# Shaping a nanobody against RNA polymerase subunit omega

Our target was DNA-directed RNA polymerase subunit omega from Planctomycetota.

Target sequence: MIEALKSDEIVNKVGGRFKLTALIQKRMLELMDGARPLIERDDRMTDLEVVIQEVLQDKLTIDYAASGLAEPE

Starting nanobody: QVQLVESGGGLVQVGGSLRLSCVVSGSISGFDWIGWYRQAPGKRREMVADISSDGIILYAGSVKGRFTISRDNAKKTSYLQMNNVKPEDTGVYYCRLEAPSVYWGQGTQVTVSS

Predicted starting complex, target first:
Amino acid sequence: MIEALKSDEIVNKVGGRFKLTALIQKRMLELMDGARPLIERDDRMTDLEVVIQEVLQDKLTIDYAASGLAEPE
Amino acid sequence: QVQLVESGGGLVQVGGSLRLSCVVSGSISGFDWIGWYRQAPGKRREMVADISSDGIILYAGSVKGRFTISRDNAKKTSYLQMNNVKPEDTGVYYCRLEAPSVYWGQGTQVTVSS
């Protein structure tokens, strides 16, 4: 599970390591507050492992706001 | 003194569309997330969509391709466009702001009827 953080797959899926860190912090706080996990959770999984699997299994998907990108033209 | 006011909920037919709005009052600075959660009777509140101040968008897989979240920073408003709605989308939709404290709106009911 944590080994997924060492691969480019999840970083590329999110669009960068800083964005991945922000996503992880946000989602872990939500899970700690009692939000429903979006994947089937094993009793042994940490909240971090849950978040990683939510992303890798496409149960939590990432996109970018087109309007947030300034067109340099 | 930050407040969130949702609007746009109501009755919608299966396959139909509905647009929810959340207006934020008060001052916010720095990085934030403004998003939407929903709660069906007897279930826990679940994330639907979220959008950060720097443009990161998250969707639950169950709504990807059907729902679109956007934000208008000048109006301090978040929008959730719900298309092709299904019965399982029925529930109370809550606006949530994380900046850095967490604020919740009062919720707006969405009911999908066949």

Every structure and binding effect here was computed, and none was measured at the bench.

## CDR2 and the target's strand

The first candidate combined W33E, I57F and L58D, and predicted affinity fell. In the starting binder, W33 lay against target K26, I57 ran along target D63, Y64 and A65, and L58 nestled among target L23, K26, L60 and I62. The variant could not be placed reliably. Burying a charge at 58 was a plausible cost, but we cannot separate the three replacements.

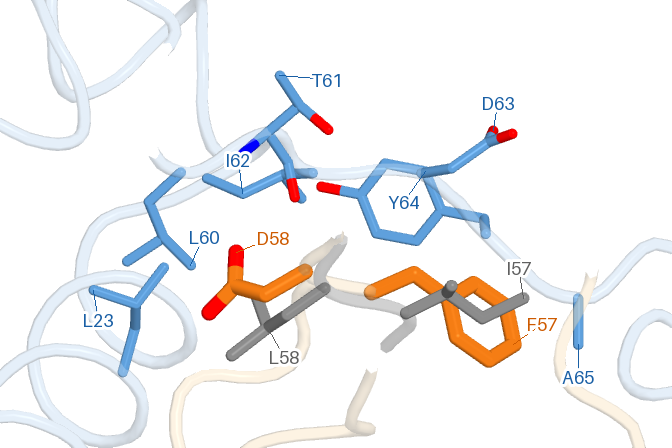
L58D and I57F on the earlier pose near target L23, L60, I62 and D63, with old side chains gray, new ones orange and target residues blue. Throughout, dashed lines are the polar contacts of just the one model drawn; a bond that most other predictions lack is treated as absent in the text.

Next, G55S with I56K was predicted to destabilize the complex. Binder G55 had shared a backbone hydrogen bond with target A65, and I56 had leaned on target K19. No dependable pose emerged, so repulsion between the two lysines is only an inference.

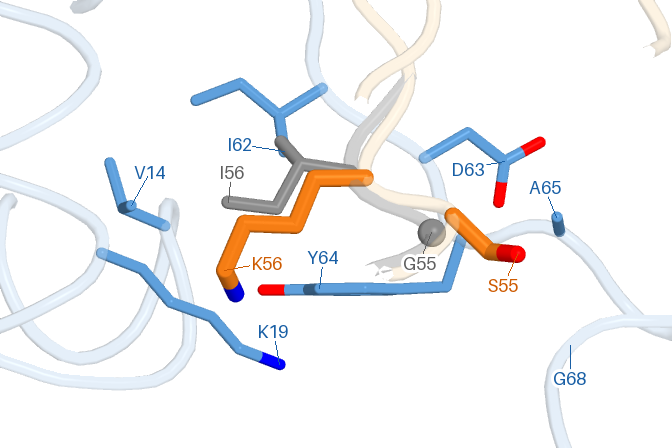
I56K and G55S on the earlier pose, near target V14, K19 and A65.

With D50F, G55S and R96G, predicted affinity dropped. Binder D50 had formed a salt bridge with target K26, and R96 another with target E30, though each also sat near a like charge. Neither phenylalanine nor glycine offers a polar side chain in return, which may have mattered, but the new arrangement was uncertain.

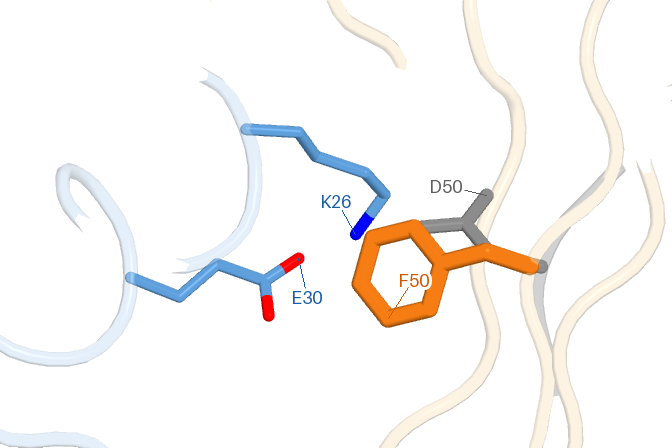
D50F on the earlier pose, beside target K26 and E30.

The pair L58N and Y59M lowered predicted affinity and left the pose unresolved. Binder Y59 had held target T61 through its backbone, something methionine could also do. Suspicion therefore fell on the polar asparagine, placed where leucine had met a largely hydrophobic patch.

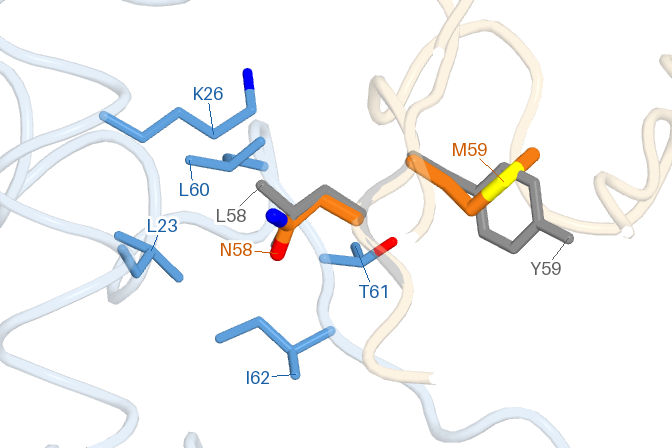
L58N and Y59M on the earlier pose, with target L23, L60, T61 and I62.

D54E with G55D left predicted affinity about level. Binder position 54 went from no lasting contact to grazing target K19, while 55 traded its backbone bond with target A65 for one to S67. Both positions seemed to have some latitude, and the starting design remained the current lead.

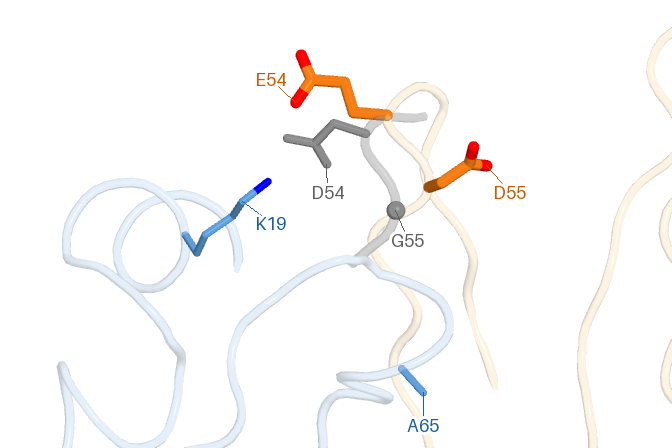
G55D and D54E near target K19 and A65.

Then came W33R, L58F and Y59R, together predicted to destabilize the complex. Without a trustworthy pose, we can only reason from the old contacts. Arginine at 33 would bring positive charge toward target K26, and a rigid ring at 58 might fit poorly where leucine had met target L23 and L60.

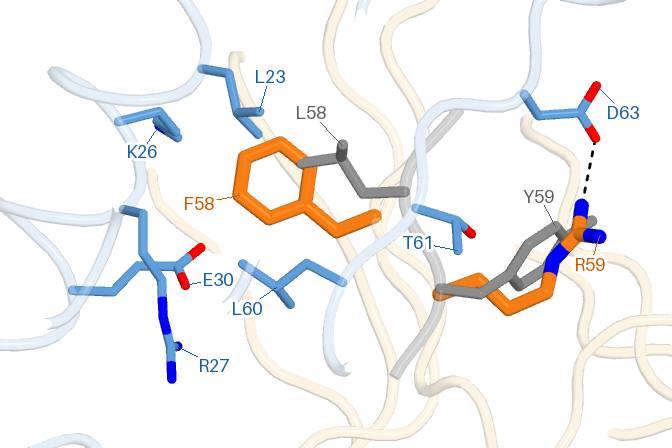
L58F and Y59R among target L23, K26, L60, T61 and D63.

Under I57M and Y59F, predicted affinity hardly moved, and neither replacement was kept. Binder M57 reproduced isoleucine's packing and its backbone bond to target D63, while F59 preserved the bonds to target T61. Main-chain pairing can survive a change of side chain, which probably explains the tolerance.

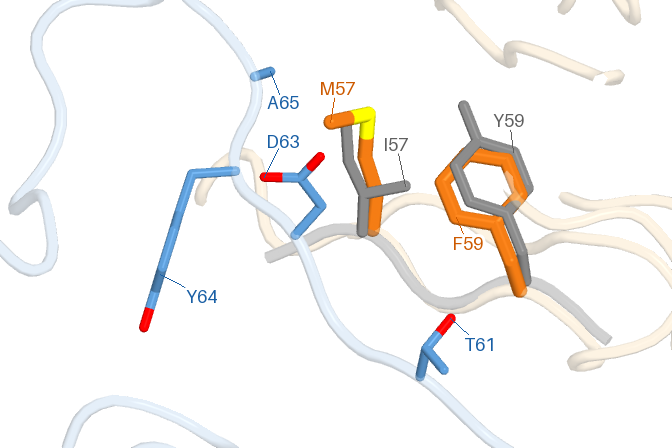
I57M and Y59F along target T61, D63, Y64 and A65.

## CDR2 and the helix bearing target K19 and K26

Predicted affinity declined with D50R and G55S. The binder gave up the aspartate that had paired with target K26 for a long, positive side chain. Crowding or repulsion could have followed, although no reliable structure was available to show either.

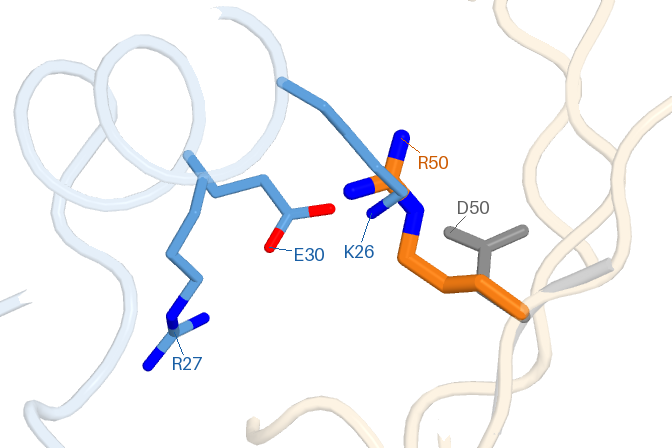
D50R on the earlier pose, facing target K26, R27 and E30.

The next candidate carried D50S, I56Y and Y59L, and predicted affinity rose sharply. Where isoleucine had rested only on target K19, binder Y56 also reached target I62 and L69 and hydrogen-bonded to the backbone of V14. Tyrosine suits such a site, with a broad ring for packing and a hydroxyl at its tip. Binder S50 replaced the salt bridge to target K26 with a hydrogen bond, removing a negative charge near target E30. L59 kept the backbone bonds to target T61 and added packing on D63.

Elsewhere, binder D54 gained a salt bridge to target K19, while G55 lost its bond to target A65. No single replacement could claim the credit, and all three went into the current lead.

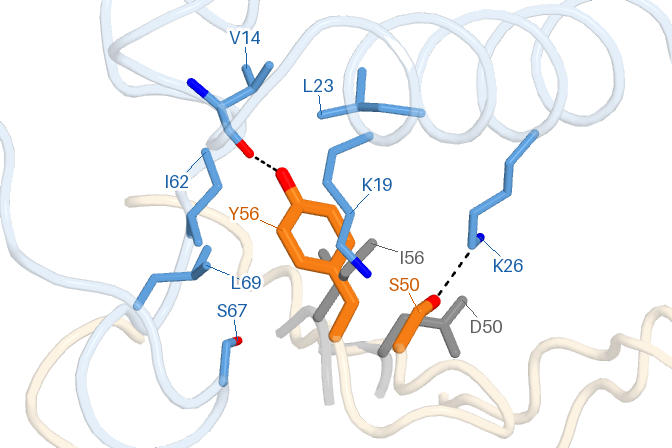
I56Y and D50S with target V14, K19, K26, I62 and L69.

Adding D32N and I57V was predicted to stabilize the complex further, and both were carried forward. Binder position 32 had no persistent target contact before or after, and V57 met target D63, A66 and S67 just as isoleucine had. Binder M47 newly settled against target L60, but the contacts did not clearly explain the gain.

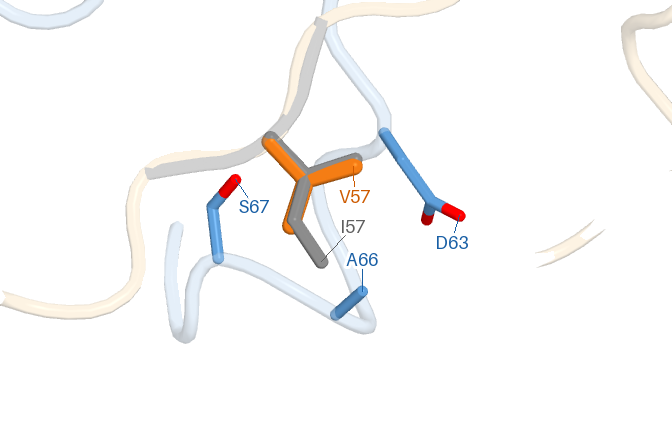
I57V beside target D63, A66 and S67.

## CDR3 and CDR2 along the target's helix

Y56F, R96K and V102Y together sent predicted affinity steeply down. Binder F56 still lay against target I62 and L69, but lost the hydrogen bond to V14 and the packing on K19. K96 paired with target D33 instead of E30, and Y102 only brushed target L29. The polar links from binder S50 to target K26 and from D54 to target K19 also vanished. The missing hydroxyl may have contributed, but the disturbance was widespread.

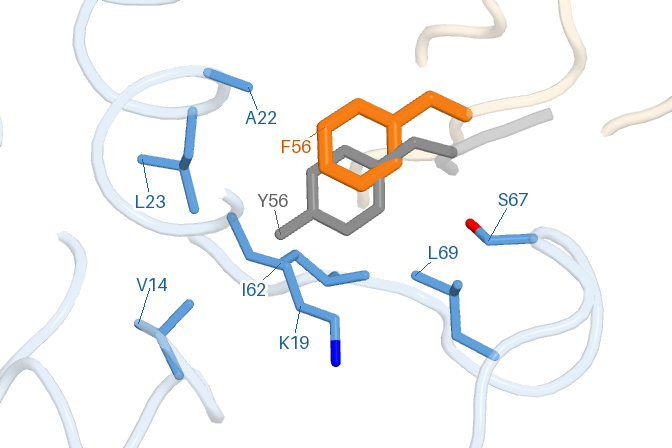
Y56F among target V14, K19, I62 and L69.

W33E, Y56W and R96V were predicted to destabilize the complex severely, and no convincing pose was found. The binder surrendered the ring that had covered target A22 and K26, the tyrosine bonded to target V14, and the arginine paired with target E30. Any of these losses could have contributed.

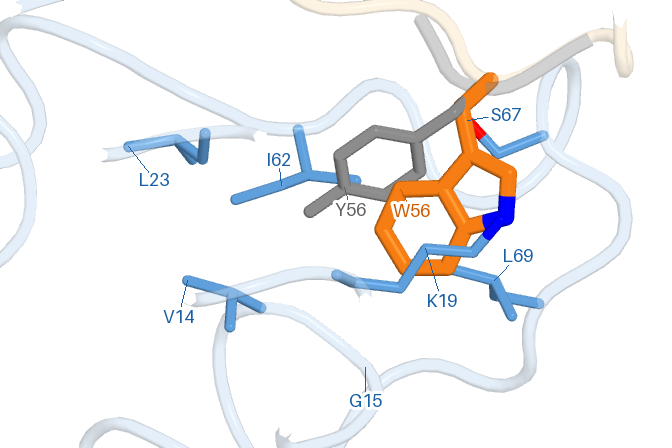
Y56W on the earlier pose, near target V14, K19, I62 and L69.

With R96H and E98I, predicted affinity rose. Binder R96 had bridged to target E30 while sitting near the positive K26, and binder E98 had placed its own negative charge near that same E30. Now H96 rested against target E30, and I98 against both L29 and E30. Binder Y37 also gained a hydrogen bond to target R27. Less repulsion and more packing apparently outweighed a lost salt bridge, and both replacements joined the current lead.

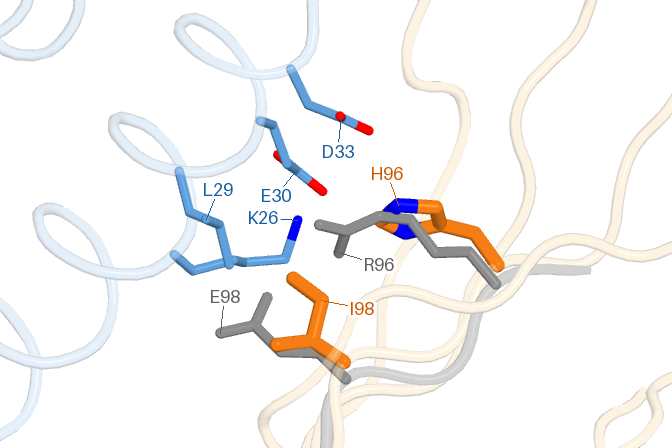
E98I and R96H facing target K26, L29, E30 and D33.

## Around binder positions 50, 56 and 58

G55E with Y56S brought a large fall in predicted affinity. Binder position 55 skimmed target A66 and S67 both before and after. S56 hydrogen-bonded to target K19, but no longer reached V14, I62 or L69. Losing the ring's reach seemed the likelier cause.

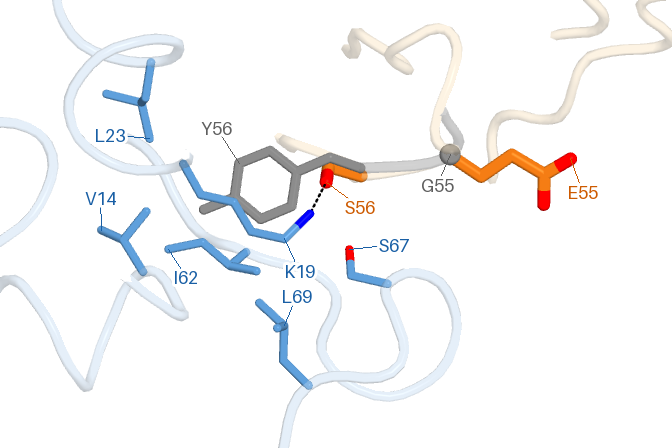
Y56S and G55E near target V14, K19, I62, S67 and L69.

The combination of S50N, Y56R and I98S was predicted to destabilize the complex greatly, leaving its geometry in doubt. Arginine would put positive charge where tyrosine had lain on target K19. Serine would cover less of target L29 than isoleucine had, and asparagine might alter the hydrogen bond to target K26.

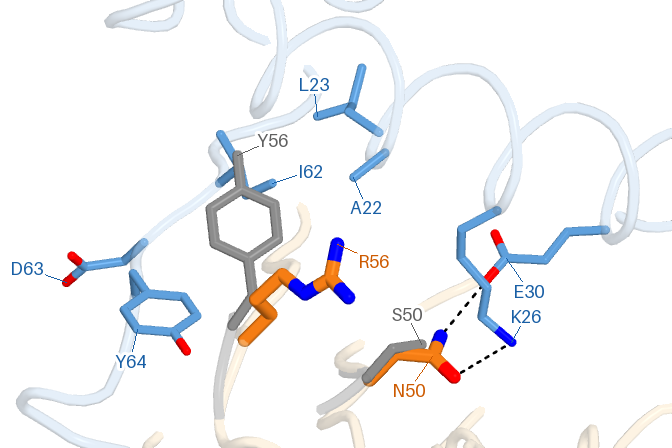
Y56R and S50N with target L23, K26, E30 and I62.

For S50D with Y56T, predicted affinity dropped a long way. Binder D50 recovered its salt bridge to target K26, along with its unfavorable closeness to E30. T56, like serine before it, made only a hydrogen bond to target K19. The restored bridge evidently did not make up for the tyrosine's contacts.

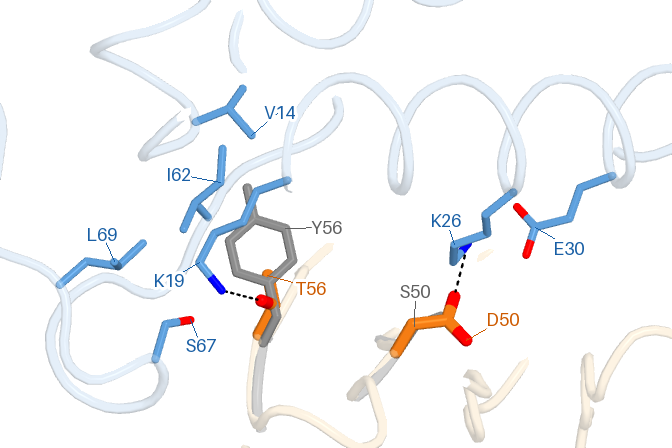
Y56T and S50D with target V14, K19, K26 and E30.

F31L, S50T and L58G were predicted to weaken the complex substantially. Binder F31 had touched target A22, S50 had bonded to target K26, and L58 had filled the patch around target L23, L60 and I62. Glycine would presumably leave a hollow there, though the variant had no dependable pose to confirm it.

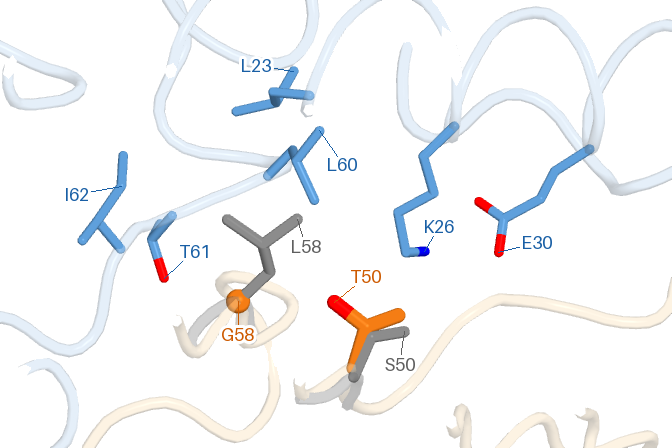
L58G and S50T on the earlier pose, near target L23, K26, L60 and I62.

Predicted affinity fell heavily with Y56R and V102L. Binder V102 had rested on target L29, and leucine preserved its hydrophobic character. The new contacts were uncertain, but exchanging tyrosine for a positive charge beside target K19 looked like the more disruptive change.

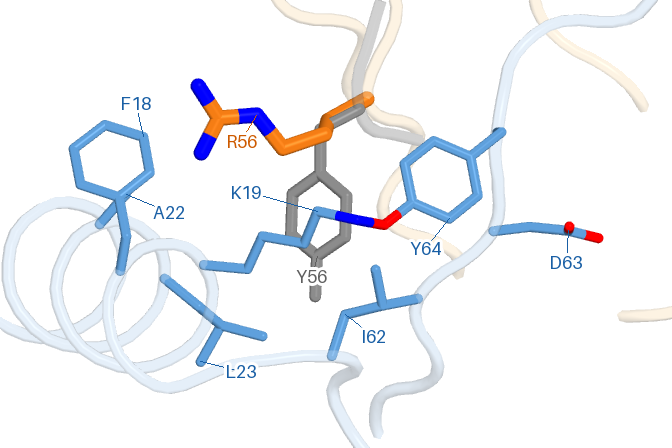
Y56R near target K19, A22, L23 and I62.

S50A with L58R was predicted to destabilize the complex markedly, and the binder could not be positioned with confidence. Alanine could not keep serine's hydrogen bond to target K26, and arginine would force a charge into leucine's hydrophobic seat. Both were plausible costs.

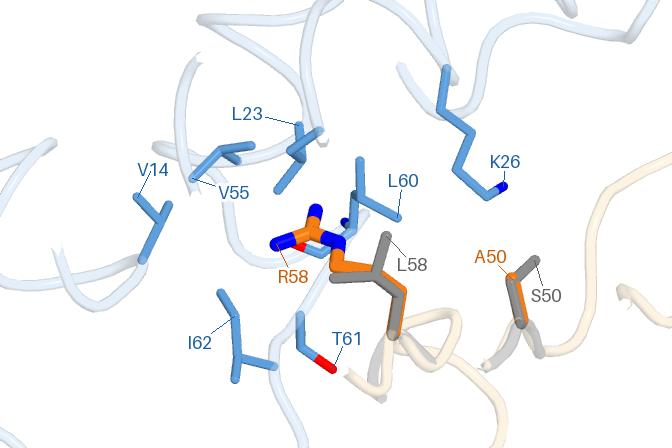
L58R and S50A on the earlier pose, among target L23, K26, L60 and I62.

## The whole interface

The best design overall carried D32N, D50S, I56Y, I57V, Y59L, R96H and E98I. Its interface was modelled with confidence, and its predicted affinity stood far above the start.

Final sequence: QVQLVESGGGLVQVGGSLRLSCVVSGSISGFNWIGWYRQAPGKRREMVASISSDGYVLLAGSVKGRFTISRDNAKKTSYLQMNNVKPEDTGVYYCHLIAPSVYWGQGTQVTVSS

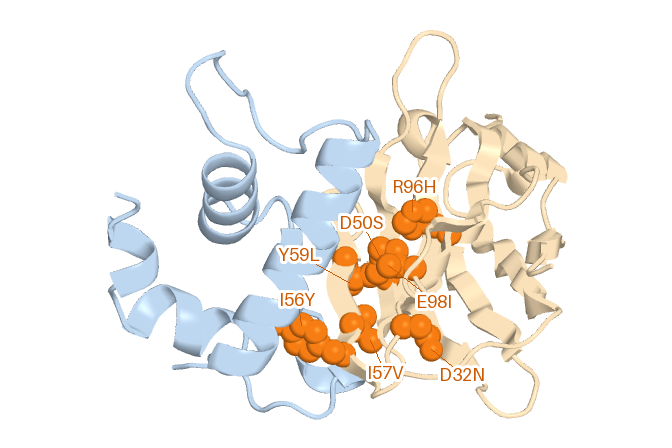
The final complex, with the target pale blue, the binder pale orange and side chains that differ from the start as orange spheres.

So what did this target want from a binder? The predictions favored tyrosine at 56, spanning target K19, I62 and L69 and bonding to the backbone of V14. They favored leucine at 58, against target L23, K26, L60 and I62. Every candidate that replaced either residue lost predicted affinity, though always with other replacements alongside. Binder positions 57 and 59 paired with target D63 and T61 through the backbone and accepted several hydrophobic side chains.

Near target K26 and E30, where opposite charges sit together, the predictions favored largely neutral partners: a small hydrogen-bonding serine at 50, histidine at 96 and hydrophobic isoleucine at 98. The binder's aromatic F31 and W33 covered target A22, while framework Y37 and E46, which were never varied, supplied polar links to target R27, E30 and R36.

The predictions argued against charged, polar or missing side chains at 58, small or positive ones at 56, and bulky ones at 50. They also suggested caution with any salt bridge that brings a like charge close by.